# Mutating a nanobody against SUI1 homolog 1

The target is protein translation factor SUI1 homolog 1: MSELDSQVPTAFDPFADANAEDSGAGTKEYVHIRVQQRNGRKSLTTVQGLKKEYSYTKILKDLKKEFCCNGTVVQDSELGQVIQLQGDQRKNVSTFLVQAGLVKKDNIKIHGF

The binder starts as this nanobody, numbered sequentially rather than by an antibody scheme: EVQLVESGGGLVQPGGSLRLSCAASGFSSHNTPNIGWVRRAPGKGEELVAYFRLYLDSTDYADSVKGRFTISADISKNTAYLQMNSLRVEDTAVYYCAKKDYTFDYETIHWGQGTLVTVSS

Computed backbone of the complex, before any changes:
Amino acid sequence: MSELDSQVPTAFDPFADANAEDSGAGTKEYVHIRVQQRNGRKSLTTVQGLKKEYSYTKILKDLKKEFCCNGTVVQDSELGQVIQLQGDQRKNVSTFLVQAGLVKKDNIKIHGF
Amino acid sequence: EVQLVESGGGLVQPGGSLRLSCAASGFSSHNTPNIGWVRRAPGKGEELVAYFRLYLDSTDYADSVKGRFTISADISKNTAYLQMNSLRVEDTAVYYCAKKDYTFDYETIHWGQGTLVTVSS
């Protein structure tokens, strides 16, 4: 007999089976965030290693909106899809990726200047 | 504060349709990648009936509702919907929306208060 309570006090995770394939519990694969110079003055932030199943187009759209910057997805023959963002967005991107549940903090490597 | 507010429940005859809404607010992320609908029928446990994953462009349904229910989302309104068609008496339940929230150190599941759907003649 369930009450008409506003809460469902359960330890059961209804999403567990649906997320099992996505869980990278170990440090098996890394997402790499890099900055590189282009045209001397402008920085370019790249994001490499996100799972291929993700919609990079939707992720890019949200990154551009959140950071108010230009960006594109490029296809690299060795690295796969790589997100490019204008400017030094390393901290902004790492925060976004963790908060959106796309990658765990420990699976991000932020590379130097 | 994090809140999920369901709406759209009510009384409907077998074969009818209802559309449930789940408005999410207070989350730290503007894009909530995982949201689902869970129902609890009288005397029964929880059943995940529909599940939407934003950045995977995927939806999943319980076999009991496949072909009759459709989950969708309006990202700009931070709202998910459950279109329920061809309703049956056995679909009578309290319907909850549920959403995972991610922080740097842990995951939390947020639940709405539920909306009652009654299917009877």

All structures and binding effects described here are computed predictions, and none has been measured.

## Y55E

Binder Y55, in CDR2, lies against target K58, I59, D62 and L102. It hydrogen-bonds to D62, and its backbone pairs with that of target S55.

With glutamate here, predicted affinity decreases sharply, and the starting design remains the template. The mutant cannot be placed reliably on the target. A likely reason is that glutamate removes the ring's broad contact surface while bringing negative charge toward D62.

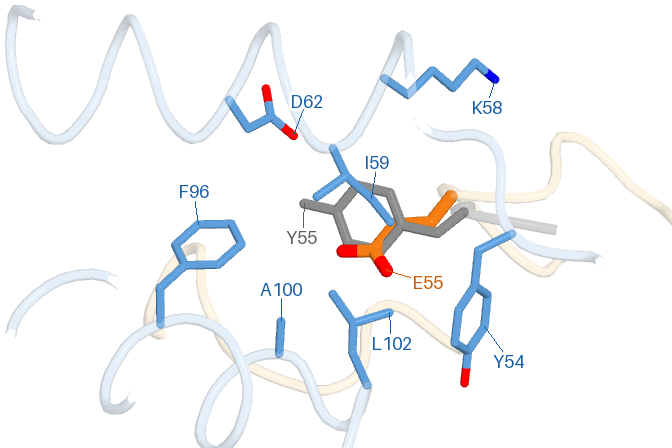
Y55E laid onto the earlier pose, with the old side chain gray, the new one orange, and target residues including K58, I59, D62 and L102 blue. Each close-up shows one of several predicted models, with close polar atoms joined by dashes; the text goes by what most predictions agree on, which may be fewer bonds.

## K100H

In CDR3, binder K100 forms a salt bridge with target D13 and rests on target F15.

Histidine is predicted to be neutral, so the template keeps lysine. H100 still touches F15 and trades the salt bridge for a hydrogen bond to target N19, which may roughly compensate.

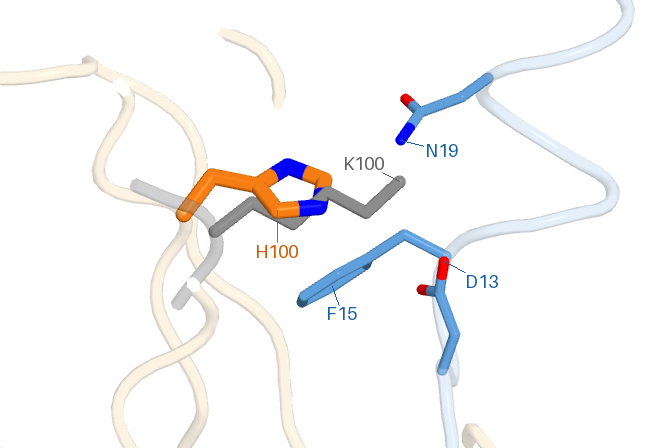
K100H beside target D13, F15 and N19.

## L54R

Binder L54, in CDR2, only grazes target K58.

The arginine mutant is predicted to bind better and becomes the template. R54 lies along K58 and forms a salt bridge with target D62. Its length probably lets it reach past the lysine to the acid one helical turn away. Elsewhere, binder Y102 gains contact with target A100, while the framework loses touch with target V8.

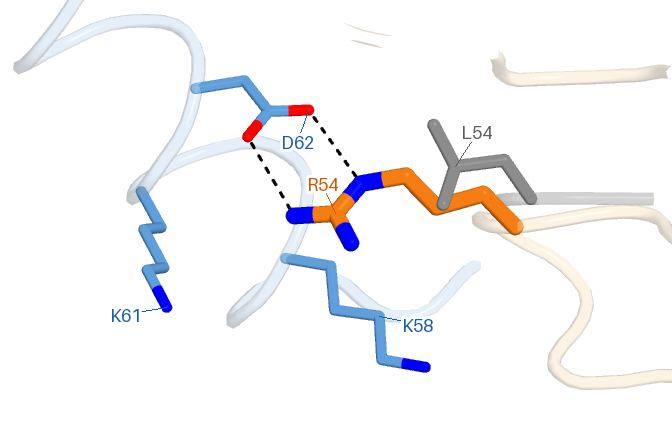
L54R with target K58, K61 and D62.

## S29G/P33V/Y55Q

In CDR1, binder S29 and P33 make marginal contact with target E66 and A100, respectively. Binder Y55 holds its ring against target K58, I59, D62 and L102.

This mutant comes out far behind in the prediction and is dropped. No dependable bound arrangement emerges. Loss of the tyrosine ring is a plausible cause, although the CDR1 mutations may also contribute.

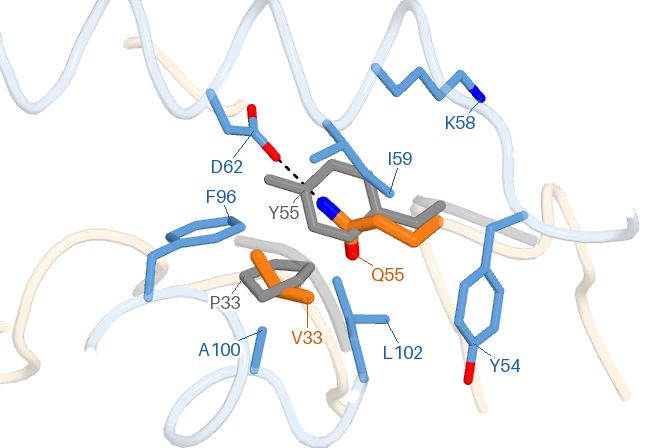
Y55Q and P33V, with target residues including K58, D62, F96 and A100.

## Y55L

Leucine replaces binder Y55, which touches hydrophobic target I59 and L102 and hydrogen-bonds to target D62.

The modelled interaction gets much weaker, and tyrosine stays. Again the binder finds no reliable placement. Hydrophobicity alone seems insufficient: the site probably needs the ring's shape, the hydroxyl's bond to D62, or both.

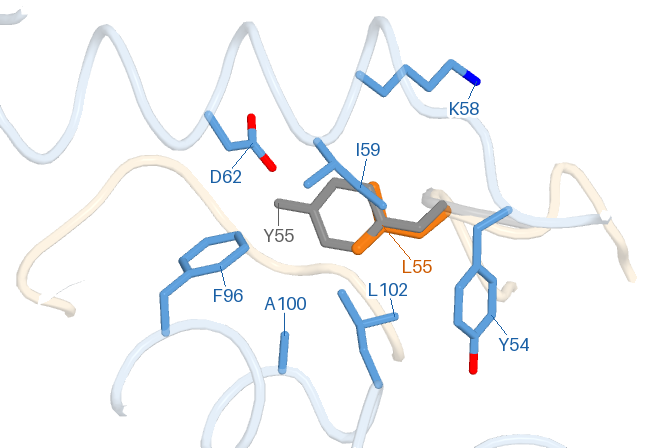
Y55L among target residues including I59, D62 and L102.

## R54N/D57N

Both CDR2 residues lean on target K58. Binder R54 forms a salt bridge with target D62, and binder D57 forms one with K58 itself.

The pair is predicted to be deleterious, leaving the template unchanged. N54 makes a backbone hydrogen bond with K58, while N57 scarcely reaches it. Neutral amides apparently serve this mixed-charge surface less well than complementary charges, though the cost cannot be divided between the mutations.

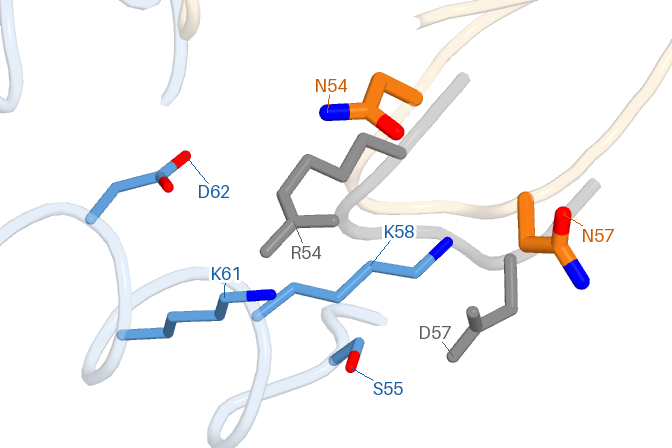
R54N/D57N near target S55, K58, K61 and D62.

## T32S/E107D

Binder T32, in CDR1, has no stable target contact. Binder E107, in CDR3, sits close to target D13, another negative charge.

Predicted affinity increases, and both mutations enter the template. S32 brushes target Q99, and D107 lightly touches target K104. The framework also gains contacts with target Q7, V8 and P9. Shortening the acid may relieve repulsion from D13, but neither mutation is tested alone.

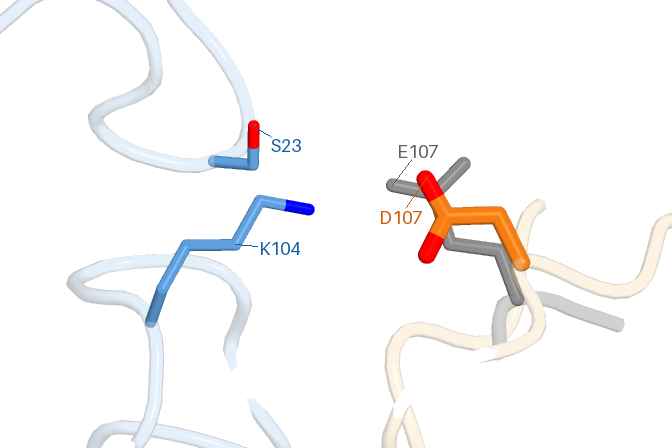
E107D with target S23 and K104.

## R54S/I109W

Binder R54 pairs with target D62, while binder I109, in CDR3, covers target D13, P14 and F15.

The mutant is predicted to bind much worse and is set aside. S54 has only a backbone hydrogen bond with target K58. W109 contacts target F15 and N19, and binder K100 loses its hold on D13 and F15. The bulky indole may displace that lysine, compounding the loss of the D62 salt bridge.

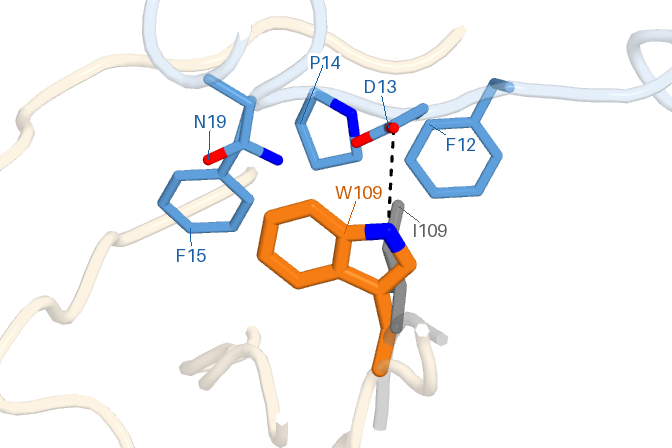
I109W beside target F12, D13, P14, F15 and N19.

## N31G/Y102D/D107Y

Binder N31, in CDR1, grazes target Q99. In CDR3, Y102 hydrogen-bonds to target D22 and lies over target A100 and G101, while D107 just reaches target K104.

Together these mutations come out behind in the prediction, and none is kept. G31 remains peripheral, D102 contacts Q99, and Y107 hydrogen-bonds to target D13, which loses its salt bridge with binder K100. Removal of the Y102 ring and competition for D13 are both plausible costs.

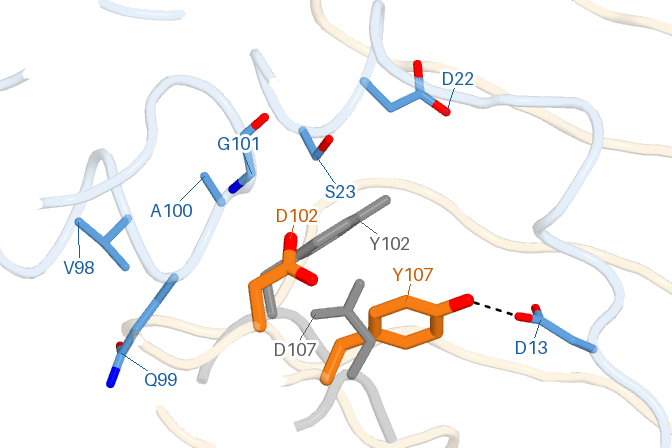
Y102D and D107Y, with target residues including D13, D22, Q99 and A100.

## T108I

Binder T108, in CDR3, makes no lasting contact with the target.

Predicted affinity is essentially unchanged, and the template stays as it is. Isoleucine does not engage the target either, which probably explains why the position tolerates both a polar and a nonpolar side chain.

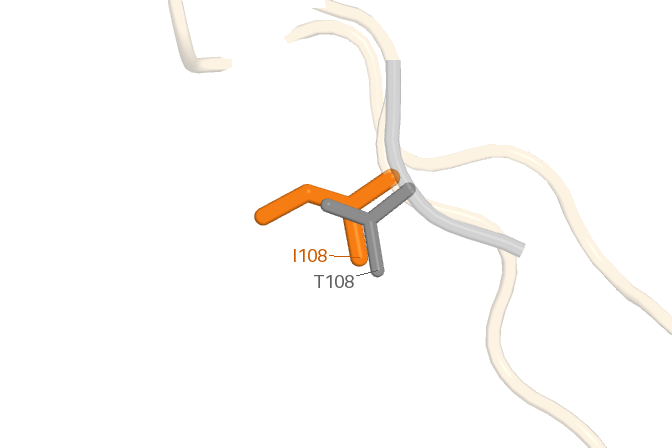
T108I, with no target residue close enough to be drawn.

## P33F

In the current template, binder P33 in CDR1 rests against target A100.

Phenylalanine comes out about level in the prediction and is not adopted. F33 has no persistent target contact. Elsewhere, binder Y102 gains a hydrogen bond to target N19 and binder F104 meets target V98, while other contacts, including binder I109 with target F15, disappear. These shifts may cancel.

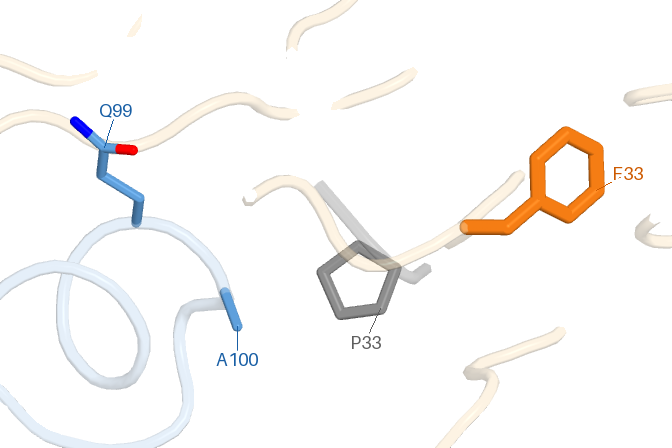
P33F near target Q99 and A100.

## H30F/D101T/T108I

Binder H30, in CDR1, touches target E66 and F96 and hydrogen-bonds to target Q99. Neither D101 nor T108, in CDR3, holds a steady contact.

The combination is predicted to be beneficial, and all three mutations join the template. F30 nestles among target E66, F67, T95, F96 and Q99, and its backbone hydrogen-bonds to that of target A100. T101 and I108 stay clear of the target. Phenylalanine plausibly suits this partly aromatic patch between helices. T108I alone appears neutral, but the effects of H30F and D101T are not separated.

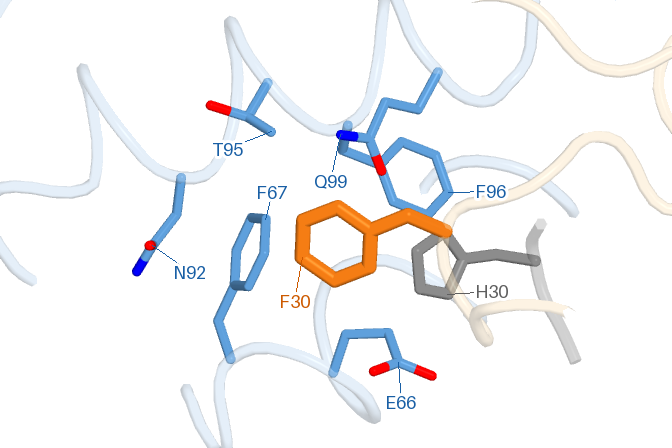
H30F, with the old binder laid onto the new pose, among target E66, F67, N92, T95, F96 and Q99.

## R53N/R54L/A98L

In CDR2, binder R53 hydrogen-bonds to the backbone of target A18 and forms a salt bridge with target D22, while R54 pairs with target D62. Binder A98, in CDR3, touches target F15.

Predicted affinity decreases greatly, so the template stands. N53 and L54 only skim target Y54 and K58, respectively, although L98 reaches target P14 as well as F15. Binder F30 also loses part of its contact surface. The missing salt bridges probably matter, but the larger residue at 98 could also shift the binder.

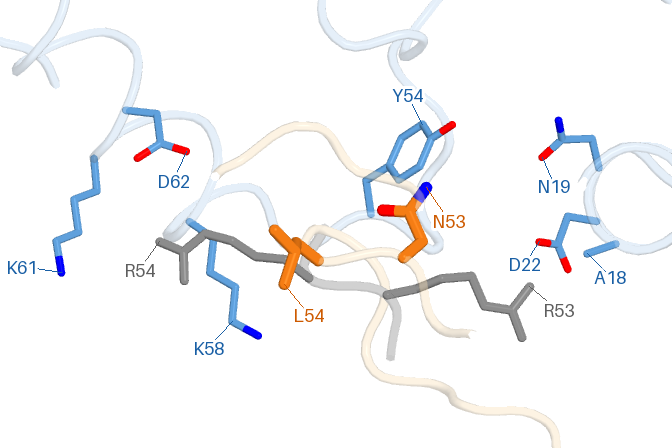
R54L and R53N, with target residues including A18, D22, K58 and D62.

## S29G

Binder S29, next to F30 in CDR1, now hydrogen-bonds to target E66.

Glycine is predicted to be strongly deleterious, and serine is retained. G29 hardly touches E66, and binder F30 and S32 lose their backbone hydrogen bonds with target A100 and Q99. This suggests that the serine hydroxyl helps position the whole loop, which glycine's flexibility may loosen further.

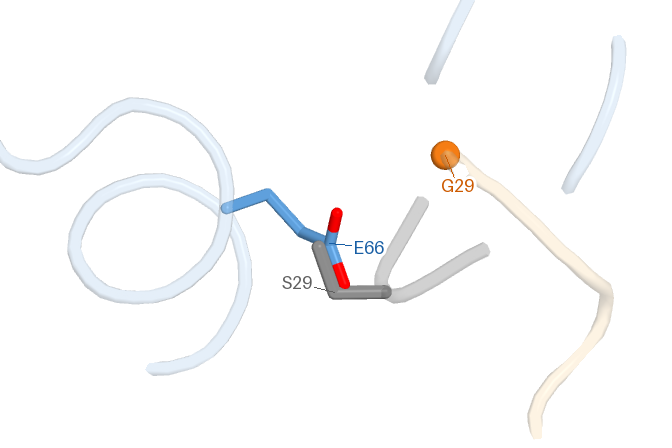
S29G beside target E66, with the old binder laid onto the new pose.

## S29I

Here binder S29, the hydrogen-bond partner of target E66, becomes a branched, nonpolar isoleucine.

The mutant falls far behind in the prediction and is discarded. I29 makes no stable contact, and binder F30 loses touch with target E66, F67 and T95. Glycine and isoleucine differ greatly in size, but both lack the hydroxyl, which supports its role in anchoring CDR1.

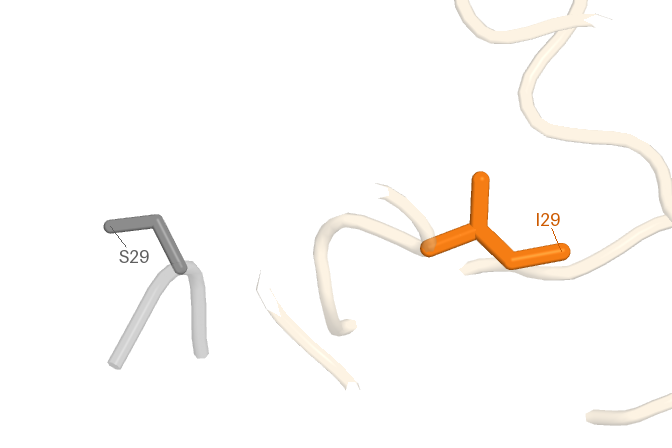
S29I, with the old binder laid onto the new pose and no target residue near enough to draw.

## F30H/S32T/R54L

These mutations restore starting residues. Binder F30 occupies the patch around target F67 and F96, S32 pairs its backbone with target Q99, and R54 bridges to target D62.

The modelled interaction becomes far weaker, and the template is retained. H30 hydrogen-bonds to target E66 and Q99 but no longer reaches target F67 or T95. T32 disengages, and L54 only grazes the target. The earlier L54R result implicates the lost arginine, while the share of each CDR1 mutation remains uncertain.

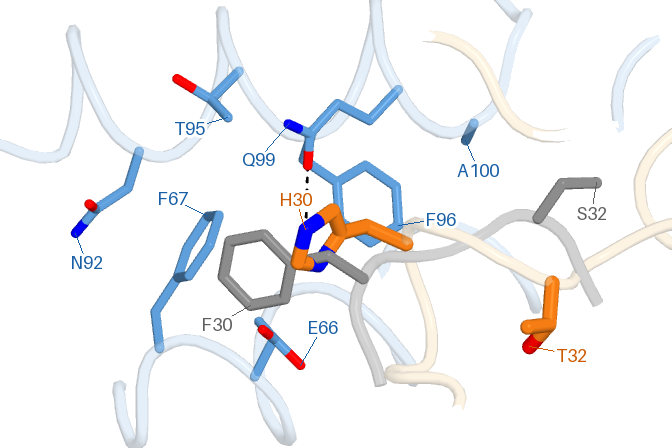
F30H and S32T, with target residues including E66, F67, F96 and Q99.

## L56R

Binder L56, in CDR2, sits against target D22, E53 and Y54.

The arginine mutant is predicted to bind worse, so leucine stays. R56 gains a salt bridge with D22 and still touches Y54, but leaves E53. Neighbouring binder D57 loses its hydrogen bond to target S55 and its packing against target K58. The new charge pair apparently does not repay the disturbed fit.

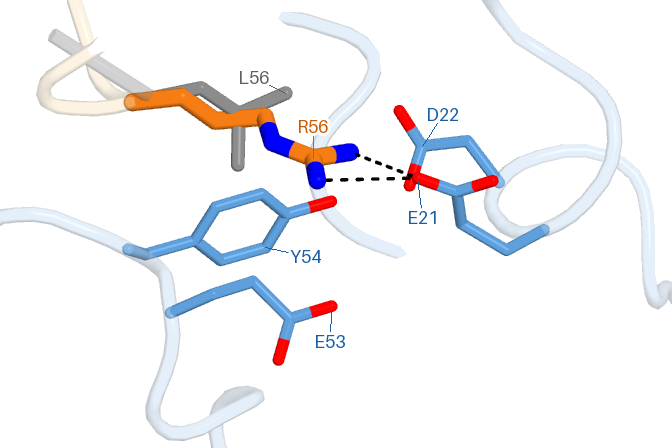
L56R near target E21, D22, E53 and Y54.

## Y51F/L56D/I109V

Binder Y51, in CDR2, lies against target F15, A18 and N19 and hydrogen-bonds to N19. Binder L56 contacts target D22, E53 and Y54, and binder I109 covers target D13, P14 and F15.

A large decrease in predicted affinity follows, and the mutant is rejected. F51 loses N19, D56 keeps only Y54, and V109 retains the same partners. CDR1 also loses backbone hydrogen bonds. Placing an acid near D22 and E53 and deleting the tyrosine hydroxyl are likely costs, though neither is isolated.

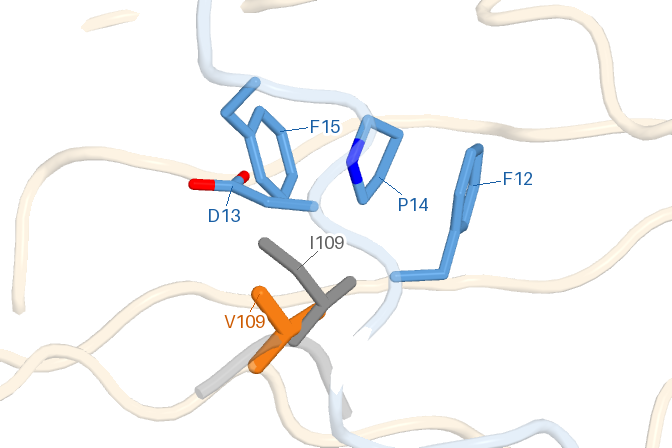
I109V with target F12, D13, P14 and F15.

## The design carrying H30F/T32S/L54R/D101T/E107D/T108I

The best design overall is predicted to bind far better than the start, and its interface is modelled with confidence.

Its sequence is: EVQLVESGGGLVQPGGSLRLSCAASGFSSFNSPNIGWVRRAPGKGEELVAYFRRYLDSTDYADSVKGRFTISADISKNTAYLQMNSLRVEDTAVYYCAKKTYTFDYDIIHWGQGTLVTVSS

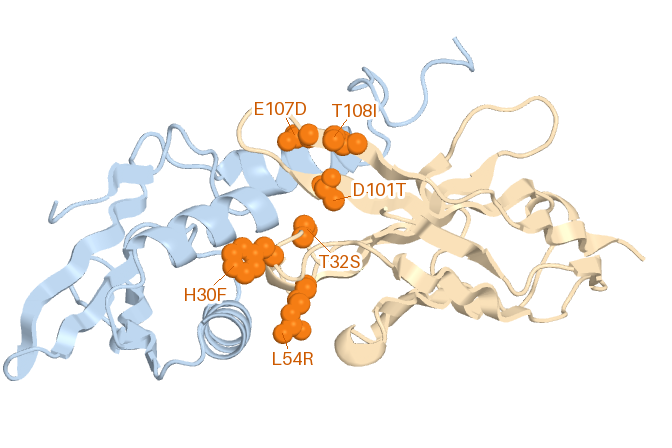
The whole final complex, with the target pale blue, the binder pale orange, and side chains that differ from the start as orange spheres.

## What this target wants from a binder

In CDR2, the predictions favor tyrosine at 55 against target I59, D62 and L102. Around it they favor complementary charges: binder R53 for target D22, R54 for target D62, and D57 for target K58, with nonpolar leucine at 56. Single mutations support the choices at 54, 55 and 56 most directly.

In CDR1, they favor serine at 29 to hydrogen-bond with target E66. Evidence from combined mutations adds phenylalanine at 30, beside target F67 and F96, and a small serine at 32, beside target Q99.

Around target P14 and F15, the modelled interface uses aromatic and aliphatic surfaces from binder Y51, A98, I109 and the framework. Binder K100 pairs with target D13, although histidine does about as well. Binder Y102 covers target A100 and G101, and binder D105 and D107 meet target K105 and K104.

The predictions argue against replacing binder Y55 or S29, stripping the charges from CDR2, or putting a charge at 56. Extra bulk at 98 or 109 is suspect, though it is tested only alongside other mutations.